Side-chain edits in a nanobody against a Holdemanella plasmid mobilization protein

The target, a plasmid mobilization protein from Holdemanella or possibly one domain of it: MNKDKFIAFRVSNTEYEAIKNKSKELGFKNVSLYARKKMLTDKDEYLYNVDRILNLYSHLAQLEMEFETIKNEAGLSEHEILNYEKEFVNIENQLDEIK

The starting nanobody: EVQLVESGGGVVQPGGSLRLSCAASGFIGGKPSIYWYRQAAGIERELIARIFGFGVTGYVDSVKGRFTISRDNSENTMYLQMNSLRAEDTGLYYCAKKSISSETGEDVIIWGQGTLVTVSS

The two are predicted to dock like this:
Amino acid sequence: MNKDKFIAFRVSNTEYEAIKNKSKELGFKNVSLYARKKMLTDKDEYLYNVDRILNLYSHLAQLEMEFETIKNEAGLSEHEILNYEKEFVNIENQLDEIK
Amino acid sequence: EVQLVESGGGVVQPGGSLRLSCAASGFIGGKPSIYWYRQAAGIERELIARIFGFGVTGYVDSVKGRFTISRDNSENTMYLQMNSLRAEDTGLYYCAKKSISSETGEDVIIWGQGTLVTVSS
Repeated sequence: MNKDKFIAFRVSNTEYEAIKNKSKELGFKNVSLYARKKMLTDKDEYLYNVDRILNLYSHLAQLEMEFETIKNEAGLSEHEILNYEKEFVNIENQLDEIK
Repeated sequence: EVQLVESGGGVVQPGGSLRLSCAASGFIGGKPSIYWYRQAAGIERELIARIFGFGVTGYVDSVKGRFTISRDNSENTMYLQMNSLRAEDTGLYYCAKKSISSETGEDVIIWGQGTLVTVSS
């Protein structure tokens, strides 16, 4: 099956570098393969990723609630408790940055 | 400066309902992500529920199915709807915002003043 059609469009320098970097990061041979894959991706894949992110928020909430239940019984010092709570905030901040 | 103000507490009989409010001001960017805590006399504050900025919620087992967090259309007031209240739900209710200082990496917790809920016959 030969690829005998051509699609072209102009992009800014910033757009070009962003597309090029994403292509390399994801292991594509060249920008054209990445762009074709991306254009052929349907919205069901996008919604699947949104669902995964929301599930991560739900898991984080569950971890927080379970930690609150056991933190004093586990014999953790105040410092150790604060360190765990800091990690929960760090994860929340990272999740907030994905979109 | 970020501030949290709780309201809506009061006296209610067992099985009754109350709706608490947490008004957030001074918040920079986005929808507030907050926690609800409660504190019975002589006991440490306990986390009971939270809501993320995108509206995902979490609850401890003791309130699951009875308490619901929601947010108003202005995005800066969060509500805690409390149904089927029990005597053990009596206490001060606080909302809180947790964050990490970008300069020091240390936790910063902002508490409201608390609103009293009393469940008694």

All structures and binding effects here were computed, not measured. Numbering is sequential along each chain and follows no antibody scheme.

The site was mostly helical. Target Y57, L60, A61 and M65 offered a largely nonpolar surface to the binder's CDR2, with framework L47 and V60 also resting on M65. Binder R50 formed salt bridges with target E64 and E92, which hydrogen-bonded to CDR1's Y35 and S33, respectively. CDR3 lay against target K86 and V89.

1. With G105→D and I109→D made in CDR3, the nanobody was predicted to bind better. Position 105 kept its backbone hydrogen bond to target K86, while 109 had no stable contact before or after. Binder D107 no longer sat near the like charge of target E85, which may have helped. Both edits entered the working design.

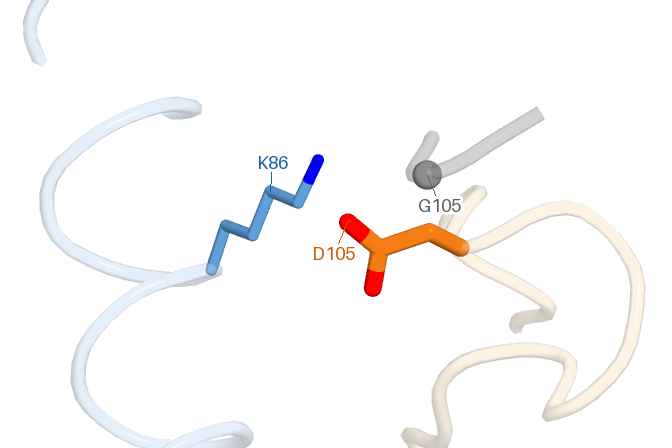
G105→D beside target K86, with the old residue gray, the new one orange and the target blue. In every panel, a dashed line is a polar contact in that particular model; the discussion ignores those that don't recur across predictions.

2. Against the working design, D105→G likely lost heavily on predicted binding. The aspartate's backbone had bonded to target K86, but this variant could not be placed reliably. Since binder D109 remained, the reversal suggested that D105 itself mattered, perhaps by putting negative charge near the lysine. D105 stayed.

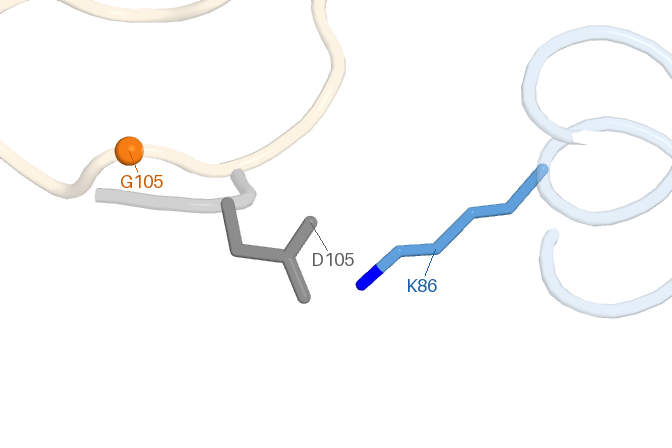
D105→G beside target K86, laid onto the earlier design's pose.

3. F52→V in CDR2 was expected to render the binder far less potent at binding. The ring had packed against target Y57, L60 and E92, and no dependable pose emerged without it. Valine was probably too short to span that surface. F52 stayed.

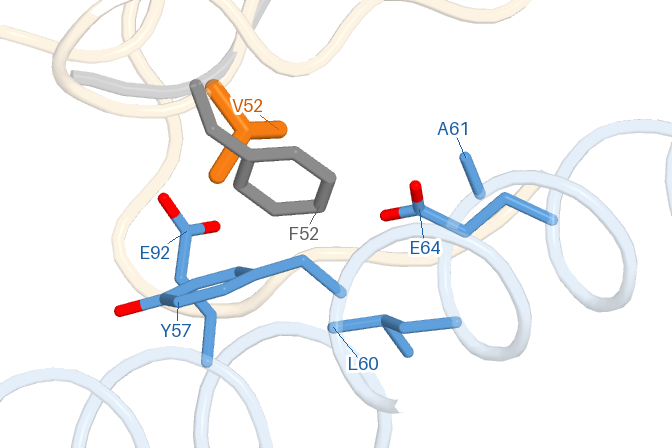
F52→V laid onto the earlier pose, with target Y57, L60, A61, E64 and E92.

4. Against the target, F54→P in CDR2 made for a far better binder in the prediction. Phenylalanine had touched target L54 and Y57; proline touched only Y57, and binder L47 lost its packing against target E64. Those contacts did not explain the gain, though proline may have stiffened the loop in a useful shape. P54 was carried forward.

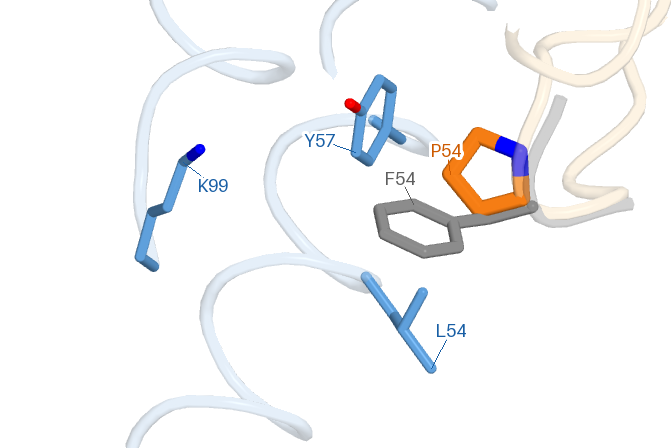
F54→P with target L54, Y57 and K99.

5. When G58→S was made in CDR2, modelled binding became much worse. Glycine had just grazed target A61 and M65, whereas serine pressed against them. Binder L47 lost its backbone hydrogen bond to target E68, and binder V56 lost its packing against target L54 and S58. Even a small side chain seemed to wedge the surfaces apart, so G58 stayed.

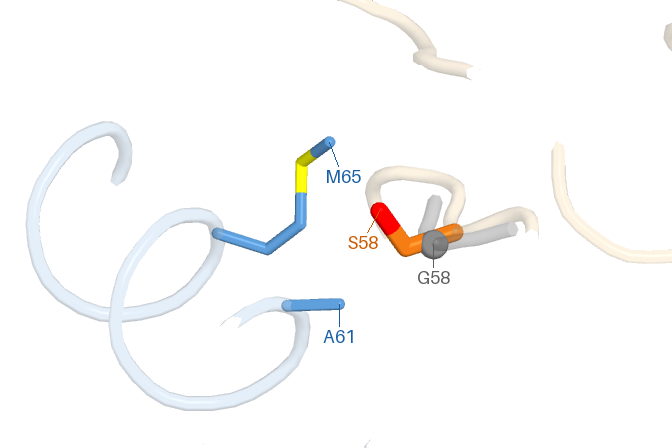
G58→S with target A61 and M65.

6. Against the working design, D107→L in CDR3 likely won on predicted binding. Aspartate had only brushed target L82 and K86. Leucine packed against target E85 and V89, and binder I100 gained contact with target N90. A nonpolar side chain probably suited a spot between a valine and a glutamate better than another acid did. L107 was carried forward.

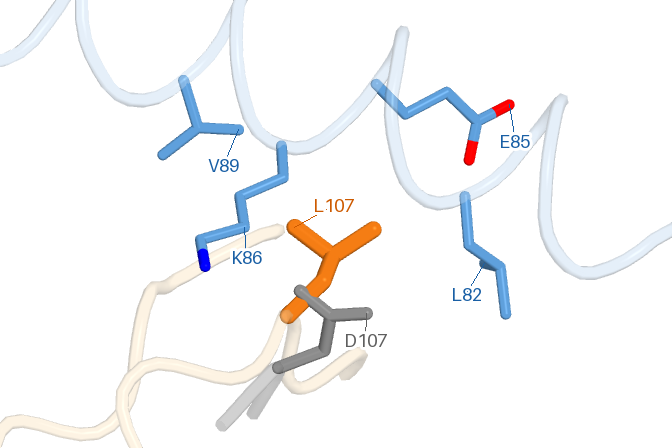
D107→L with target L82, E85, K86 and V89.

7. Y35→F in CDR1 was expected to leave binding about equally strong. Removing the hydroxyl cost the hydrogen bond to target E64, but the ring still packed there, suggesting that the bond added little. Y35 stayed.

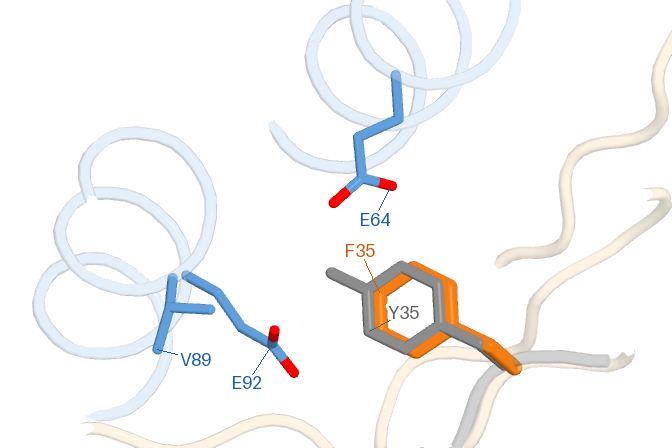
Y35→F with target E64, V89 and E92.

8. I100→V in CDR3 made for an essentially unchanged binder in the prediction. The shorter side chain still touched target K86 and V89 but no longer reached N90, apparently a dispensable contact. I100 stayed.

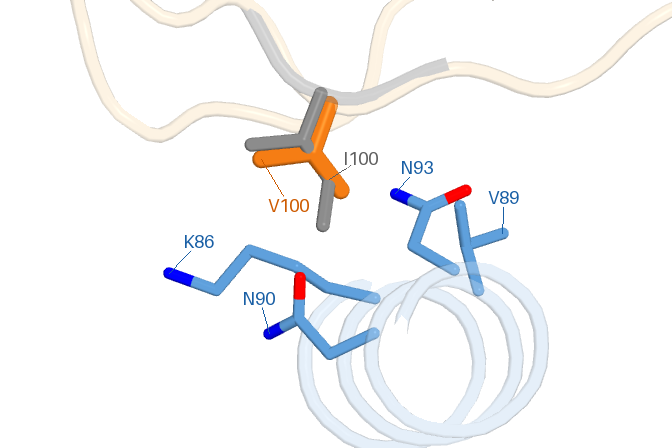
I100→V with target K86, V89, N90 and N93.

9. With F52→Y and G58→N made in CDR2, the nanobody was predicted to bind far worse. Tyrosine kept the ring's contacts and added a hydrogen bond to target E64, while asparagine pressed on target A61 and M65. Binder L47 lost its bond to target E68, and binder R50 its packing against target E64 and M65. This echoed the apparent crowding by serine, although neither edit was isolated. Both were dropped.

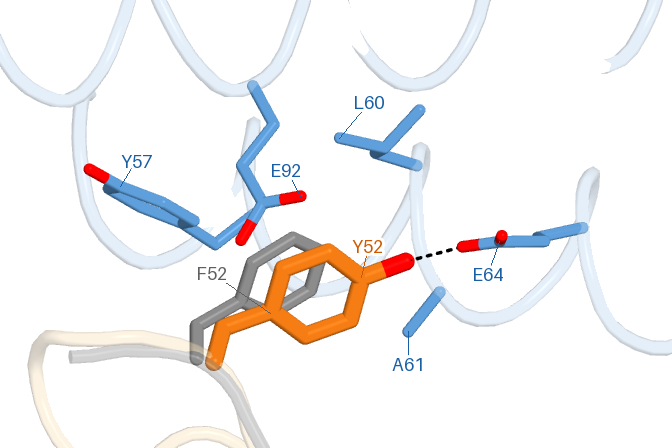
F52→Y with target Y57, L60, A61, E64 and E92.

10. Against the working design, V56→K in CDR2 with D105→W in CDR3 likely lost badly on computed binding. Lysine kept valine's contacts with target L54 and Y57 but not S58. Tryptophan kept the backbone bond to target K86 but lost the salt bridge that aspartate made in the working design. Either loss could have mattered, and neither edit was kept.

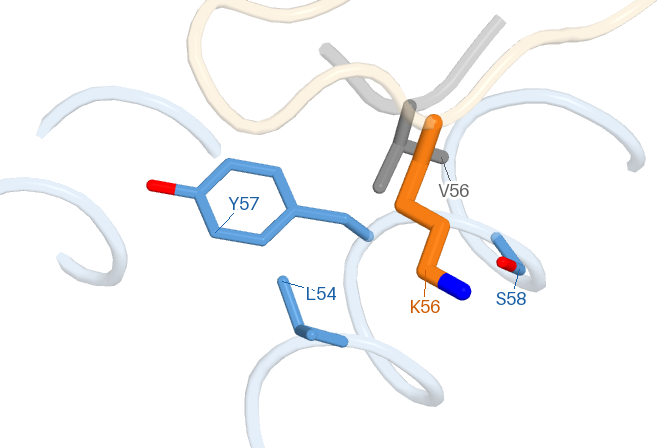
V56→K with target L54, Y57 and S58.

11. F52→H with G58→R was expected to render the binder far weaker. Histidine kept the ring's packing and hydrogen-bonded to target E64 and E92; arginine bonded to target S58 and Q62. However, binder Y35, L47 and R50 lost interactions with target E64, E68 and M65, respectively. The new bonds apparently could not repay a disturbed fit, and both edits were dropped.

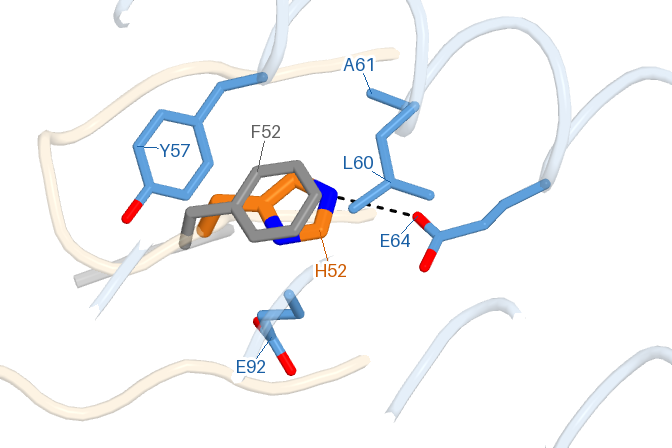
F52→H with target Y57, L60, A61, E64 and E92.

12. S99→R in CDR3 made for much the same binder in the model. Both residues merely skimmed target V89, so the added charge seemed to find no partner. S99 stayed.

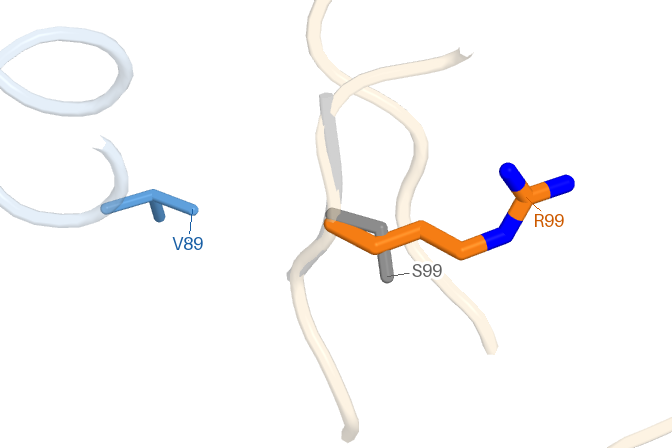
S99→R with target V89.

13. With Y59→I made in CDR2, the nanobody was predicted to bind about equally well. Either side chain made only glancing contact with target M65, probably leaving little to gain or lose. Y59 stayed.

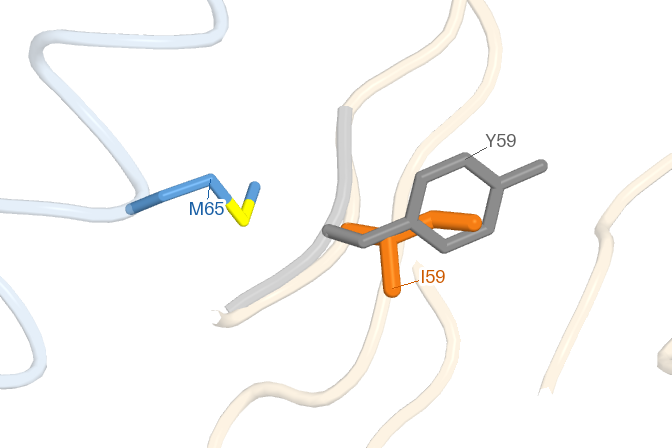
Y59→I with target M65.

14. Against the working design, I100→T likely tied on predicted binding. Threonine kept the contact with target V89, gave up those with K86 and N90, and hydrogen-bonded to target N93. That bond may have offset the lost packing. I100 stayed.

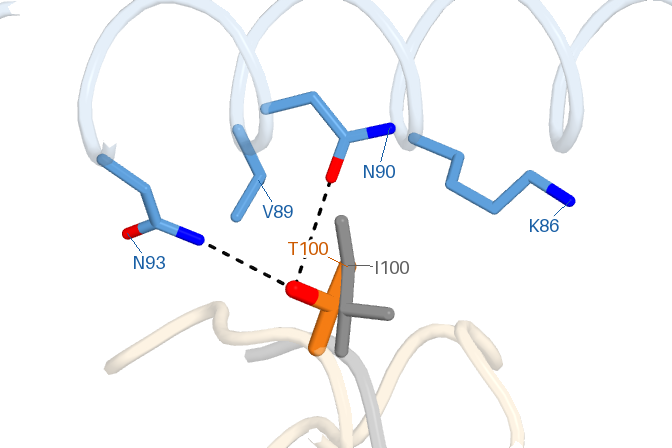
I100→T with target K86, V89, N90 and N93.

15. G58→Y was expected to render the binder much less potent at binding. The ring packed against target A61, Q62 and M65, and binder Y37 gained a hydrogen bond to target E68. Yet binder L47, R50 and V56 each lost an interaction, and binder D109 approached the like charge of target E85. Bulk here again seemed to displace its neighbours, so G58 stayed.

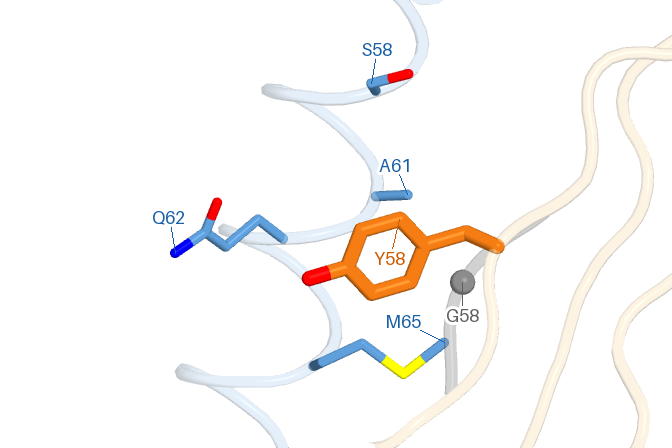
G58→Y with target S58, A61, Q62 and M65.

16. F52→W with P54→M made for a far worse binder in the prediction. Tryptophan left target L60 and reached E64 and M65, while methionine touched target I53 and L54 as well as Y57. Binder Y35, L47 and V56 all lost interactions, suggesting that the extra bulk fitted poorly, though the blame could not be divided. Both edits were dropped.

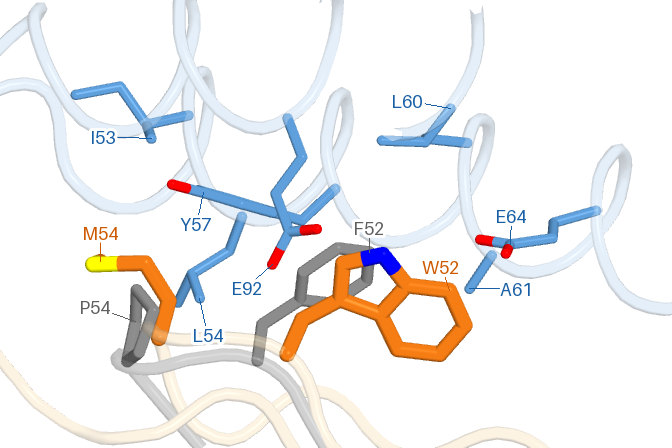
F52→W and P54→M with target I53, L54, Y57, L60, A61, E64 and E92.

17. When S102→P was made in CDR3, modelled binding stayed about the same. Neither residue held a stable contact with the target, and the loop appeared to tolerate proline. S102 stayed.

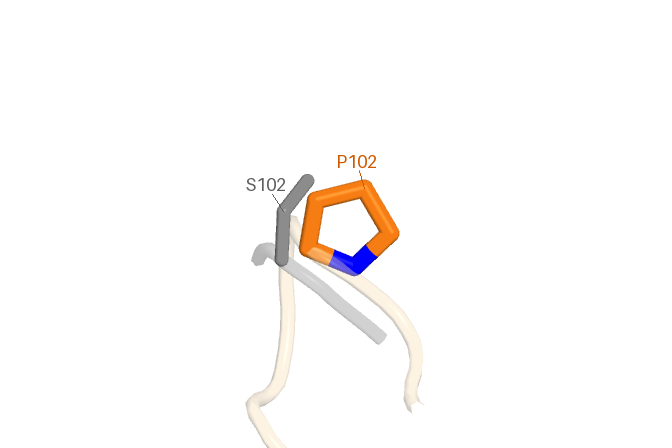
S102→P, with no target residue close enough to draw.

18. Against the working design, R50→H with V56→W in CDR2 likely lost by a wide margin on predicted binding. Arginine's salt bridges to target E64 and E92, and its packing against E64 and M65, gave way to a hydrogen bond with E64. Tryptophan kept valine's partners. Binder Y35 also lost packing, and binder D109 neared target E85. Losing the positive charge was a plausible cause but was not tested alone. Neither edit was kept.

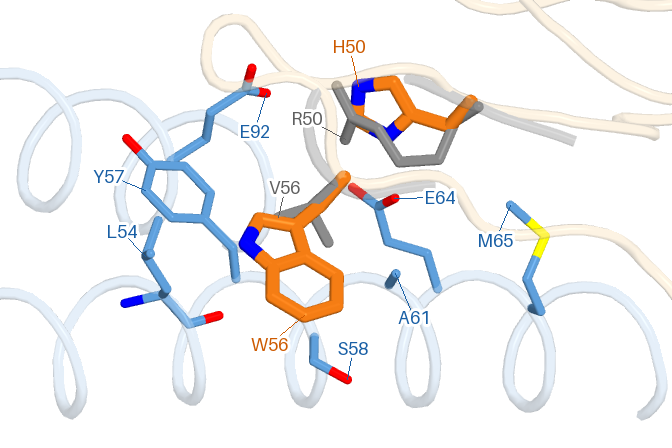
R50→H and V56→W with target L54, Y57, S58, A61, E64, M65 and E92.

19. P54→M with G58→D was expected to weaken binding greatly. Proline had rested on target Y57 and glycine had grazed target A61 and M65, but the variant gave no trustworthy pose from which to read contacts. Crowding at binder position 58 remained a possible explanation. Both edits were dropped.

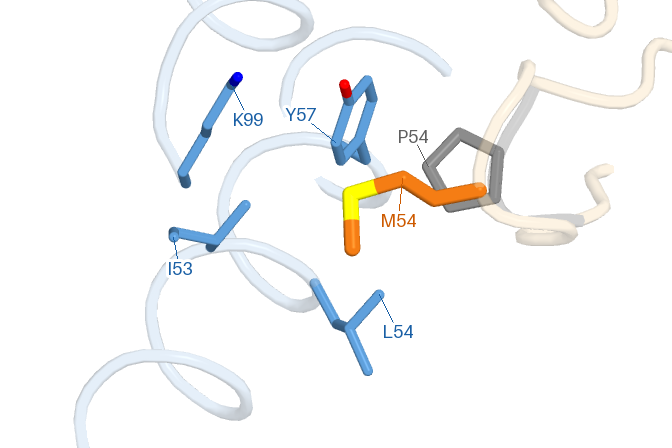
P54→M with target I53, L54, Y57 and K99.

The best design overall was variant 6, carrying F54→P, G105→D, D107→L and I109→D. Its interface was confidently modelled, and it was predicted to bind far better than the start.

Its sequence: EVQLVESGGGVVQPGGSLRLSCAASGFIGGKPSIYWYRQAAGIERELIARIFGPGVTGYVDSVKGRFTISRDNSENTMYLQMNSLRAEDTGLYYCAKKSISSETDELVDIWGQGTLVTVSS

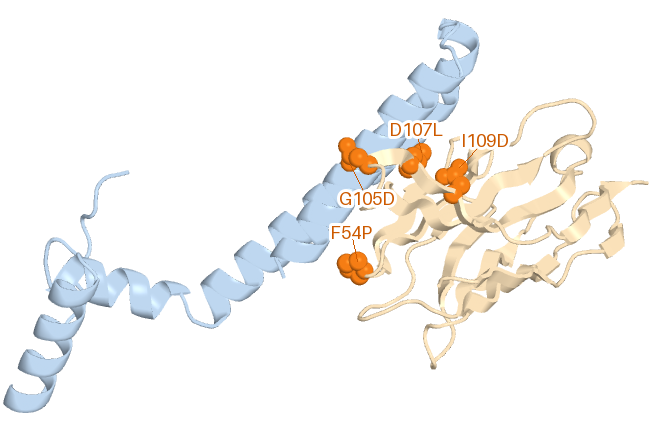
The final complex, with the target pale blue, the binder pale orange and side chains that differ from the start as orange spheres.

Against this target, the predictions favored a close-fitting CDR2: phenylalanine at 52 against target Y57, L60 and A61, proline at 54, and glycine at 58 over target A61 and M65. They also favored keeping binder R50 between target E64 and E92, and the compact binder V56, although these were changed only in pairs of edits. In CDR3 they favored aspartate at 105 near target K86 and nonpolar leucine at 107 against target E85 and V89. Binder positions 35, 59, 99, 100 and 102 tolerated the edits tried. The changes to avoid were shrinking F52 to valine, removing the acid at 105 and adding a side chain at binder position 58, where new local contacts repeatedly came with losses elsewhere.